Engineer: The target is melanoma-derived growth regulatory protein: MALAWVLLLGALLGAAHGGWHMDKLAERKLCADTDCSHPISIAVAVQDYVAPDCRFLHVQRGQILYVFSKLKGRGRLFWGGSVQGDYYGEQPARLGYFPSSVVQESHYLKPGKVDVKTDRWDFYCP

The starting binder is this nanobody: QVQLQESGGGLVQAGGSLRLSCAASGSVTSNDPMGWYRQAPGKQREFVAISTRFGTYYAGSVKGRFTISRDNAKNTVYLQMNSLEPEDTAVYYCNVITPEGIYWGQGTQVTVSA

Predicted structure:
Amino acid sequence: MALAWVLLLGALLGAAHGGWHMDKLAERKLCADTDCSHPISIAVAVQDYVAPDCRFLHVQRGQILYVFSKLKGRGRLFWGGSVQGDYYGEQPARLGYFPSSVVQESHYLKPGKVDVKTDRWDFYCP
Amino acid sequence: QVQLQESGGGLVQAGGSLRLSCAASGSVTSNDPMGWYRQAPGKQREFVAISTRFGTYYAGSVKGRFTISRDNAKNTVYLQMNSLEPEDTAVYYCNVITPEGIYWGQGTQVTVSA
């Protein structure tokens, strides 16, 4: 329930959890393994990207990214990954989606050949 | 496996120039990007410049003043810093991006006095 009446009492439950699931960008993705836990590649950001919502990752030119997934179908222009450097804070690296056009892959690590179904946690906003 | 040694930092007056060097040892190839980042006191480390096999890229704040160059035979990257400003004061770190990981140097201090 949720959102349209977030305006209504239902919104209170979402707020109590501190997060929510957003609409999927794609039903399927390509990963290096079934858990999408190994990176496909390392990439360098060559263009800034301002995330339009919490499913997406803010990217700044010069940042180094690990790519963990590449969306298929309607979302095929987006890759999922994390920015190297956020890990030096005490928080886990933040995962999110960004257009493939804002990065250049510098190194291929493990081929993204495993077709995996996305689930609601792929697009969860904490 | 990879070690990086920065050199060339120091104290310089505003308007002056410095050239930083960073030599990589170990398993590094010409296809492994090498770059420069900096960290001023109380701030997060920020991008300065990077040399990749596809070209060079700069932060907007240094474009036109700083030039990155690379000697692939020596696995060494350089940062020529011209028209230095007090805002350029920071510890400058080099890195190299390899398939095994991202390696960072210890940093070299650059201080630009007014």

Analyst: All structures and binding outcomes here are computed predictions, not measurements.

Engineer: Binder Asp32 hydrogen-bonds to and rests against target His107, while Ile50 touches target Val44. Would you expect serine in place of Asp32 and tryptophan in place of Ile50 to destabilise the complex?

Analyst: Yes, the predicted destabilisation is severe, and no reliable binding arrangement emerges. A lost hydrogen bond or tryptophan's bulk could be responsible. The starting nanobody remains the parent, the best design so far, on which changes are made.

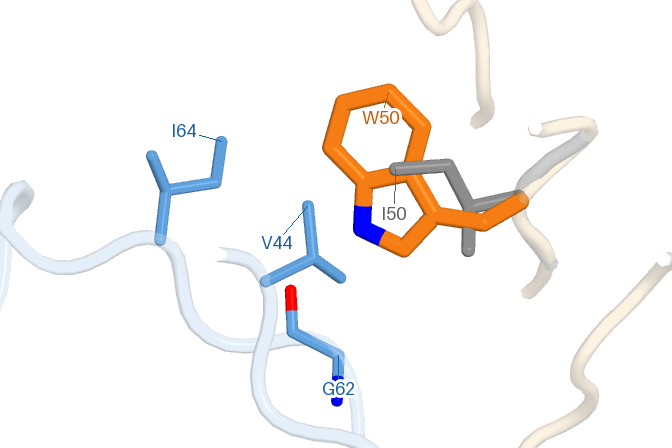
Tryptophan in place of Ile50, overlaid on the parent's pose, with the old side chain gray, the new orange, and target Val44, Gly62 and Ile64 blue. Throughout, dashed lines are the polar contacts of just the one model drawn; some don't hold up in repeat predictions, and the text doesn't count them.

Engineer: In CDR3, Thr98 grazes target Ile42 and His107, and Pro99 leans on that histidine. Does binding survive asparagine in place of Thr98 and threonine in place of Pro99 intact?

Analyst: No, it is predicted to weaken, so the parent stays. Both positions keep their contacts, and binder Ile97 adds packing against target His107. Contacts don't explain the decline; proline's rigidity may matter.

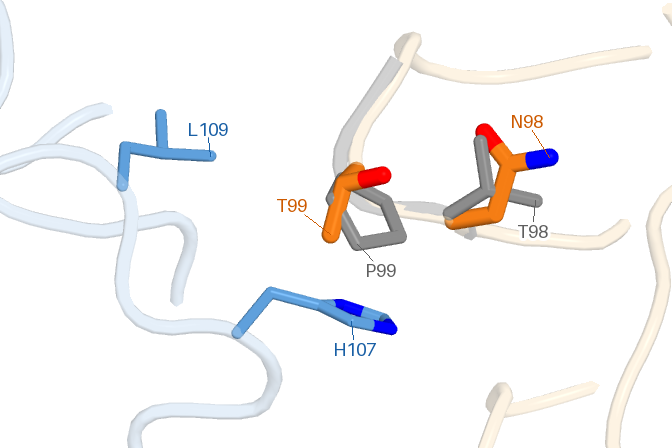
Asparagine and threonine in place of Thr98 and Pro99, near target His107 and Leu109.

Engineer: In CDR2, Arg53 hydrogen-bonds to the backbone of target Ser106, and Tyr58 brushes target Arg61. How do phenylalanine in place of Arg53 and glycine in place of Tyr58 look for binding?

Analyst: Unremarkable, with predicted binding about unchanged, and neither is kept. Phe53 has no lasting contact, but Gly58's backbone hydrogen-bonds to target Arg61, perhaps compensating.

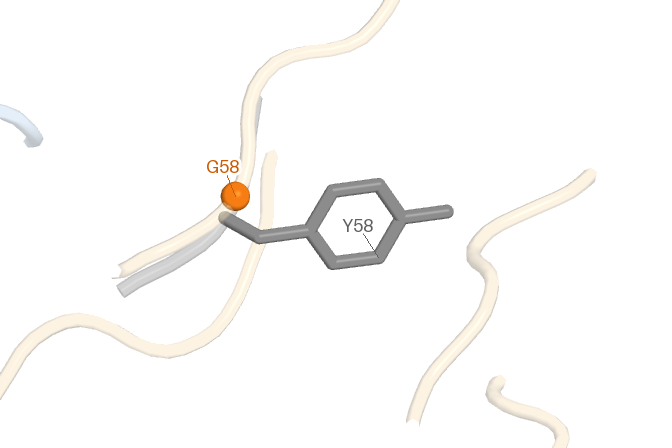
Glycine in place of Tyr58, with no target residue close enough to draw.

Engineer: What happens to binding with glutamate in place of Asp32, the partner of target His107, and phenylalanine in place of Tyr58, which skims target Arg61?

Analyst: Predicted binding gets much weaker, with no convincing placement, and both are dropped. Glutamate keeps the charge, but its extra length may spoil the hydrogen bond.

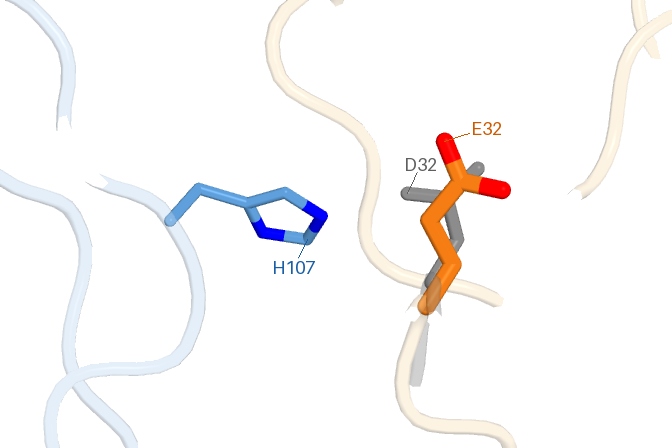
Glutamate in place of Asp32, beside target His107.

Engineer: Binder Asn31 and Asn95 graze target His107 and Ile64 respectively; Tyr57 touches target Val46 and hydrogen-bonds to target Gln104. Could threonine in place of Asn31, histidine in place of Tyr57 and glutamine in place of Asn95 boost affinity?

Analyst: No, they are expected to reduce it sharply, so the parent stands. The binding geometry becomes uncertain, and no single change can be blamed.

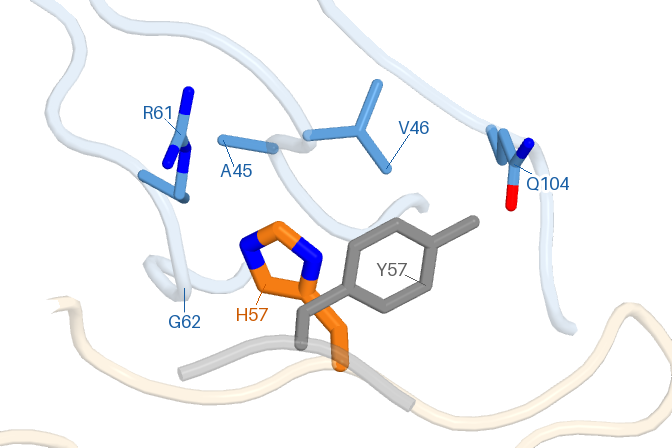
Histidine in place of Tyr57, near target Val46, Arg61 and Gln104.

Engineer: Would you expect isoleucine in place of Arg53, threonine in place of Tyr57 and glycine in place of Asn95 to destabilise the complex? The first two originals hydrogen-bond to target Ser106 and Gln104; the third brushes target Ile64.

Analyst: No, modelled stability stays about the same, and the parent is retained. Ile53 and Gly95 make no steady contact, while Thr57 lies against target Arg61. The three original side chains seem dispensable in this combination.

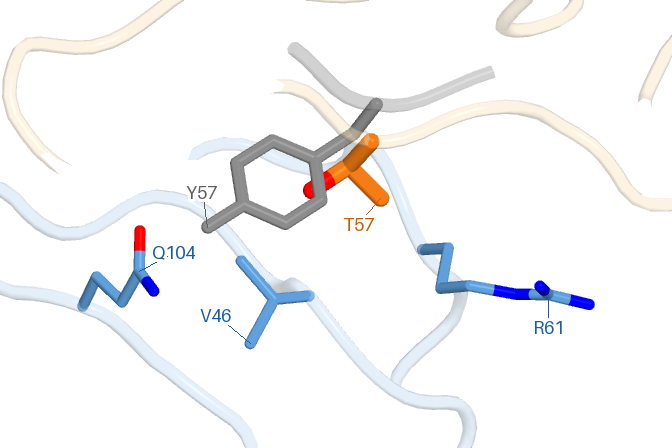
Threonine in place of Tyr57, near target Val46, Arg61 and Gln104.

Engineer: Does binding survive leucine in place of Asn31, which scarcely reaches target His107, and proline in place of Gly101, which has no stable contact?

Analyst: No, it is predicted to weaken greatly, with no dependable pose. Neither is kept. Proline may forbid a CDR3 bend that glycine allows, though leucine could also be responsible.

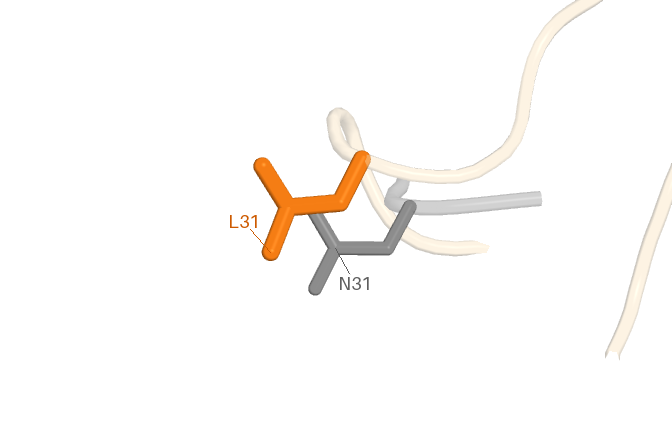
Leucine in place of Asn31, with no target residue near enough to show.

Engineer: Binder Asn31 skims target His107, Asp32 hydrogen-bonds to it, and Phe54 rests on target Gln104. How do aspartate in place of Asn31, glutamate in place of Asp32 and asparagine in place of Phe54 look?

Analyst: Poor; predicted binding deteriorates steeply, and all are discarded. No clear pose emerges. Glu32 is again a suspect, although it never appears alone.

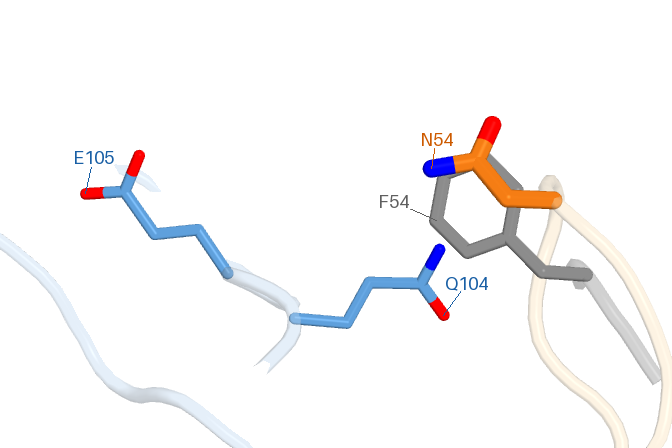
Asparagine in place of Phe54, beside target Gln104 and Glu105.

Engineer: Binder Ile50 touches target Val44, Ile97 touches target Ile42 and Ile64, and both Pro99 and Ile97's backbone engage target His107. What happens with leucine in place of Ile50, glutamine in place of Ile97 and histidine in place of Pro99?

Analyst: Modelled binding gets far weaker, without a trustworthy arrangement, so the parent holds. Polar glutamine plausibly suits that hydrophobic patch badly, but its effect isn't isolated.

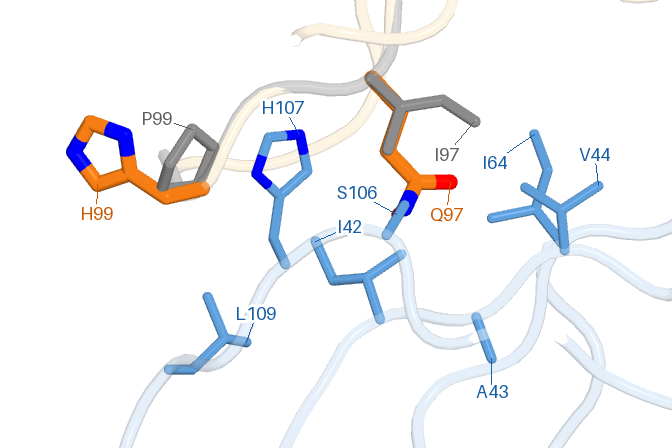
Glutamine and histidine in place of Ile97 and Pro99, overlaid on the parent's pose near target Ile42, Ile64 and His107.

Engineer: Could leucine in place of Asp32, the hydrogen-bond partner of target His107, boost affinity by itself?

Analyst: No, it is predicted to reduce binding drastically, and Asp32 stays. The nanobody can't be placed confidently. Leucine is similarly shaped but its side chain cannot hydrogen-bond, suggesting that this CDR1 position needs aspartate's polarity.

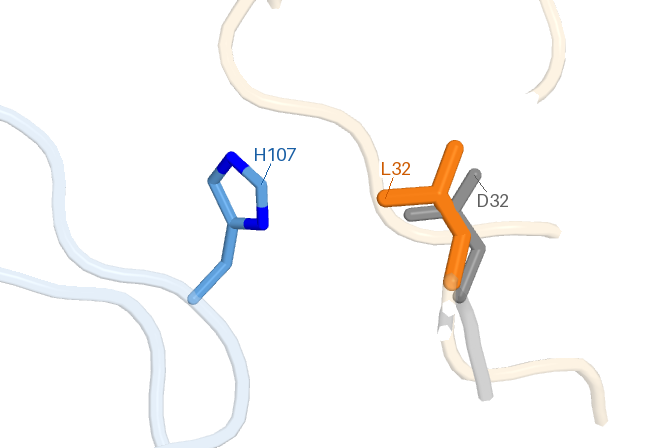
Leucine in place of Asp32, beside target His107.

Engineer: Binder Phe54 lies against target Gln104, and Tyr58 grazes target Arg61. Would you expect leucine in place of Phe54 and phenylalanine in place of Tyr58 to destabilise the complex?

Analyst: No, it is predicted to be stabilised, and this design becomes the parent. Leu54 still touches target Gln104, so a ring seems unnecessary there. Phe58 hydrogen-bonds to target Arg61 through its backbone, perhaps reflecting better seating. Either change could supply the gain.

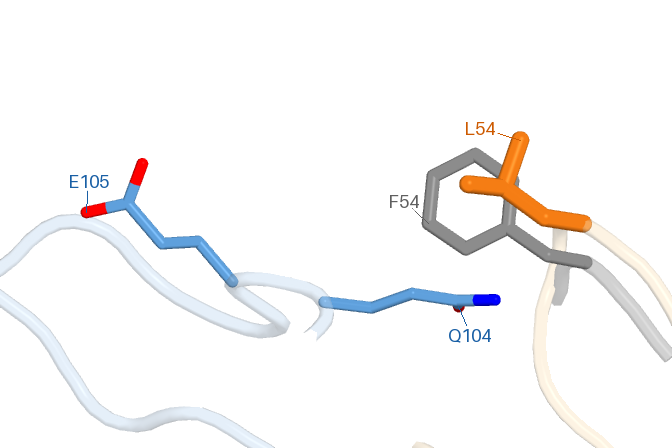
Leucine in place of Phe54, beside target Gln104 and Glu105.

Engineer: Binder Thr98 brushes target Ile42 and His107, Glu100 has no lasting contact, and Ile102 touches target Ile64. Does binding survive glutamine in place of Thr98, tyrosine in place of Glu100 and valine in place of Ile102 intact?

Analyst: Yes, and it is predicted to improve, so all three enter the parent. Gln98 and Val102 preserve the old contacts. Tyr100 rests against target Leu109, and its backbone hydrogen-bonds to target Tyr66. Binder Ile97 also gains packing against target Ile42 and Val44. A ring plausibly suits the nonpolar leucine better than a charge does.

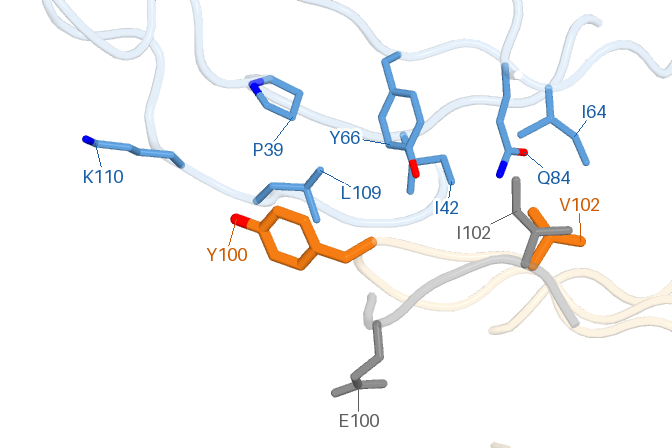
Tyrosine and valine in place of Glu100 and Ile102, near target Ile64, Tyr66 and Leu109.

Engineer: How do glutamine in place of Pro33, valine in place of Pro99 and threonine in place of Val102 look? The originals touch target Ser106, His107 and Ile64 respectively.

Analyst: Poor; predicted binding deteriorates badly, leaving no credible pose, and none is kept. Removing prolines may loosen the loops, or threonine's hydroxyl may sit badly against target Ile64.

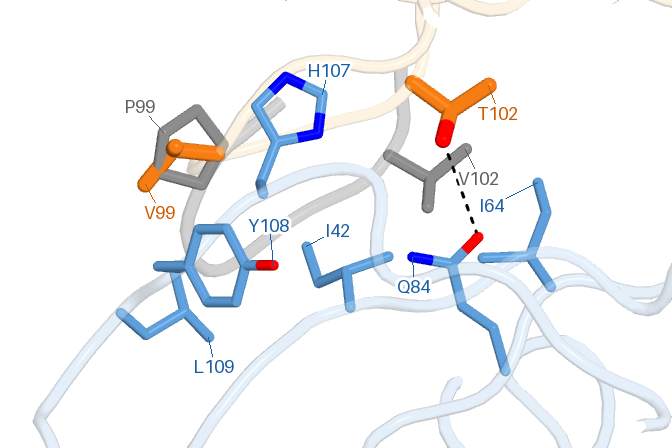
Valine and threonine in place of Pro99 and Val102, near target Ile64, Gln84 and His107.

Engineer: What happens with threonine in place of Gln98, which skims target Ile42 and His107, and asparagine in place of Pro99, which leans on that histidine?

Analyst: Predicted binding gets much weaker, so the parent stays. Both positions keep their contacts, but binder Ile97 and Tyr100 lose target Val44 and Leu109, while binder Ile97 and Val102 gain packing against target His107 and Gln84. The loop may settle differently without proline.

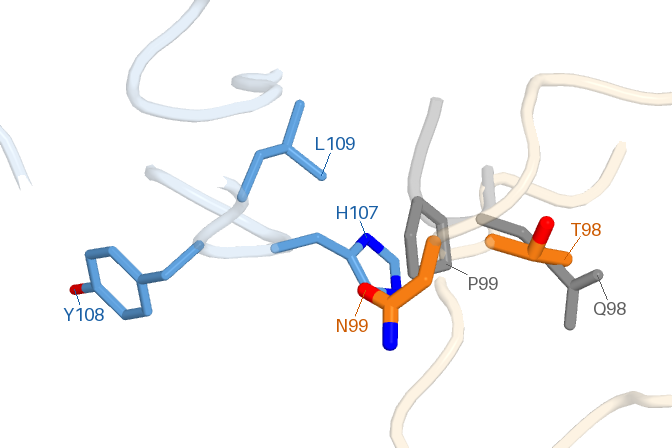
Threonine and asparagine in place of Gln98 and Pro99, near target His107, Tyr108 and Leu109.

Engineer: Could valine in place of Ile97, which sits against target Ile42, Val44 and Ile64, boost affinity?

Analyst: Yes, it is expected to, and Val97 joins the parent. It keeps target Ile42 and Ile64 but gives up Val44, which binder Pro33 now touches. Binder Gly101 gains a backbone hydrogen bond to target Tyr66. The smaller side chain may let the loops settle closer.

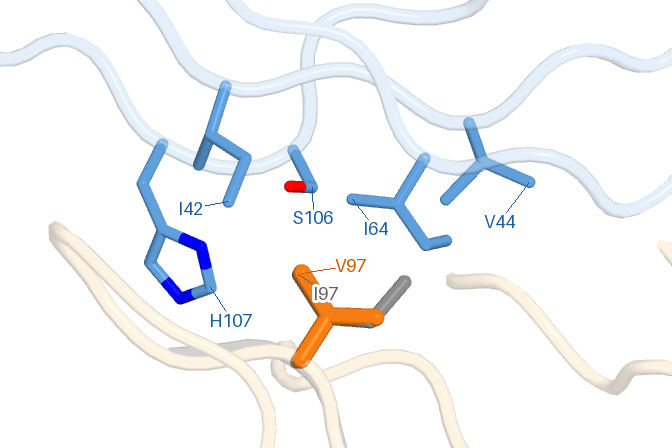
Valine in place of Ile97, near target Ile42, Val44 and Ile64.

Engineer: Binder Val97 meets target Ile42 and Ile64; Tyr100 engages target Tyr66 and Leu109. Would you expect leucine in place of Val97 and arginine in place of Tyr100 to destabilise the complex?

Analyst: Yes, the modelled complex is far less stable, and both are dropped. Leu97 keeps those partners, but Arg100 holds none. Binder Pro33 loses target Val44, and Gly101 loses target Tyr66. Leucine's bulk may undo the close fit, compounding the ring's loss.

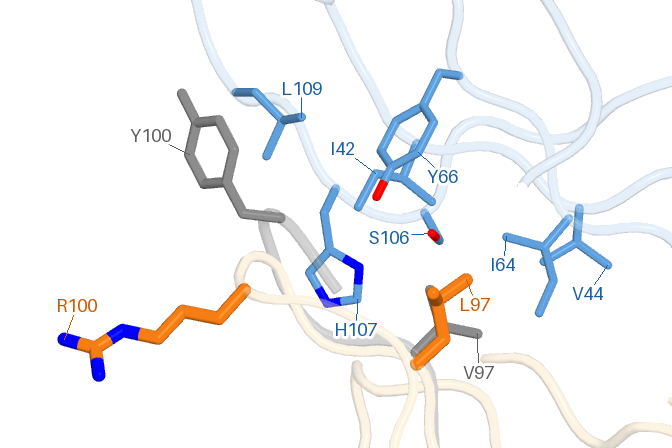
Leucine and arginine in place of Val97 and Tyr100, near target Ile42, Ile64, Tyr66 and Leu109.

Engineer: Does binding survive just glutamate in place of Tyr100, the partner of target Tyr66 and Leu109?

Analyst: Not intact; it is predicted to weaken, so tyrosine stays. Glu100 loses both contacts, binder Val97 loses target Ile42, and Gly101 loses target Tyr66. This lone reversal suggests that tyrosine helps seat the whole loop.

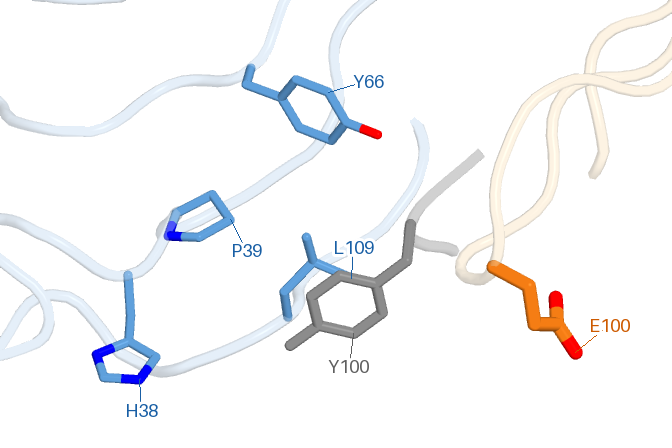
Glutamate in place of Tyr100, near target Pro39, Tyr66 and Leu109.

Engineer: How does aspartate in place of Tyr100 look, starting from those same contacts?

Analyst: Poor; predicted binding deteriorates, and the parent stands. The same contacts disappear as with glutamate, so neither acid seems able to replace the ring's packing.

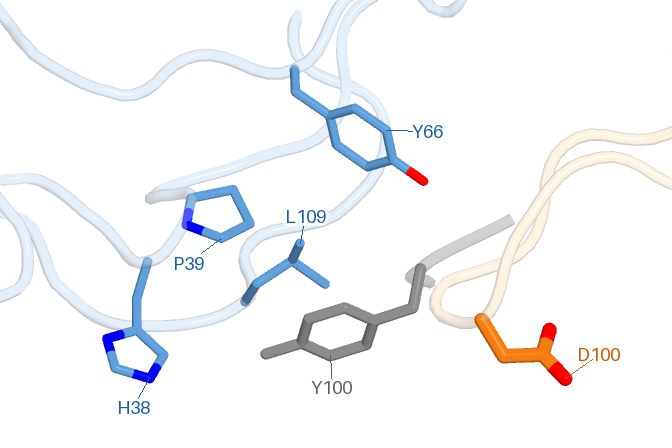
Aspartate in place of Tyr100, near target Pro39, Tyr66 and Leu109.

Engineer: Which design comes out best?

Analyst: The one carrying Leu54, Phe58, Val97, Gln98, Tyr100 and Val102, which has a confidently modelled interface and far better predicted binding than the start: QVQLQESGGGLVQAGGSLRLSCAASGSVTSNDPMGWYRQAPGKQREFVAISTRLGTYFAGSVKGRFTISRDNAKNTVYLQMNSLEPEDTAVYYCNVVQPYGVYWGQGTQVTVSA

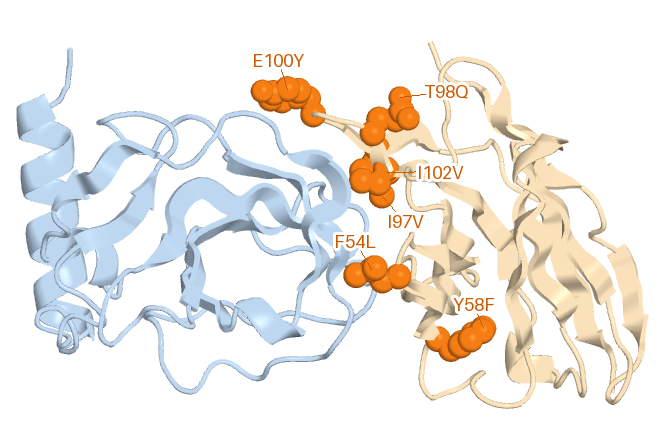
The final complex, with the target pale blue, the binder pale orange and side chains that differ from the start as orange spheres.

Engineer: What does this target want from a binder?

Analyst: The predictions favor compact hydrophobic side chains over the target's strand residues Ile42, Val44 and Ile64, supplied by binder Pro33, Ile50, Val102 and Val97, where valine beats isoleucine. They favor binder Asp32 and Pro99 at target His107, and Tyr100 against target Leu109, with the backbones of Tyr100 and Gly101 hydrogen-bonding to target Tyr66.

Around these, binder Thr52, Leu54 and Tyr57 meet target Gln104; binder Tyr37, Phe47 and Phe58 cover target Arg61 and Gly62; and binder Trp104 touches target Tyr87. Binder position 53 appears tolerant.

In the binder, the predictions argue against leucine at 32 and acids at 100. Less certainly, since those changes come in combinations, they also disfavor glutamate at 32, great bulk at 50, larger or polar residues at 97, arginine at 100, and replacing Pro99 or Gly101.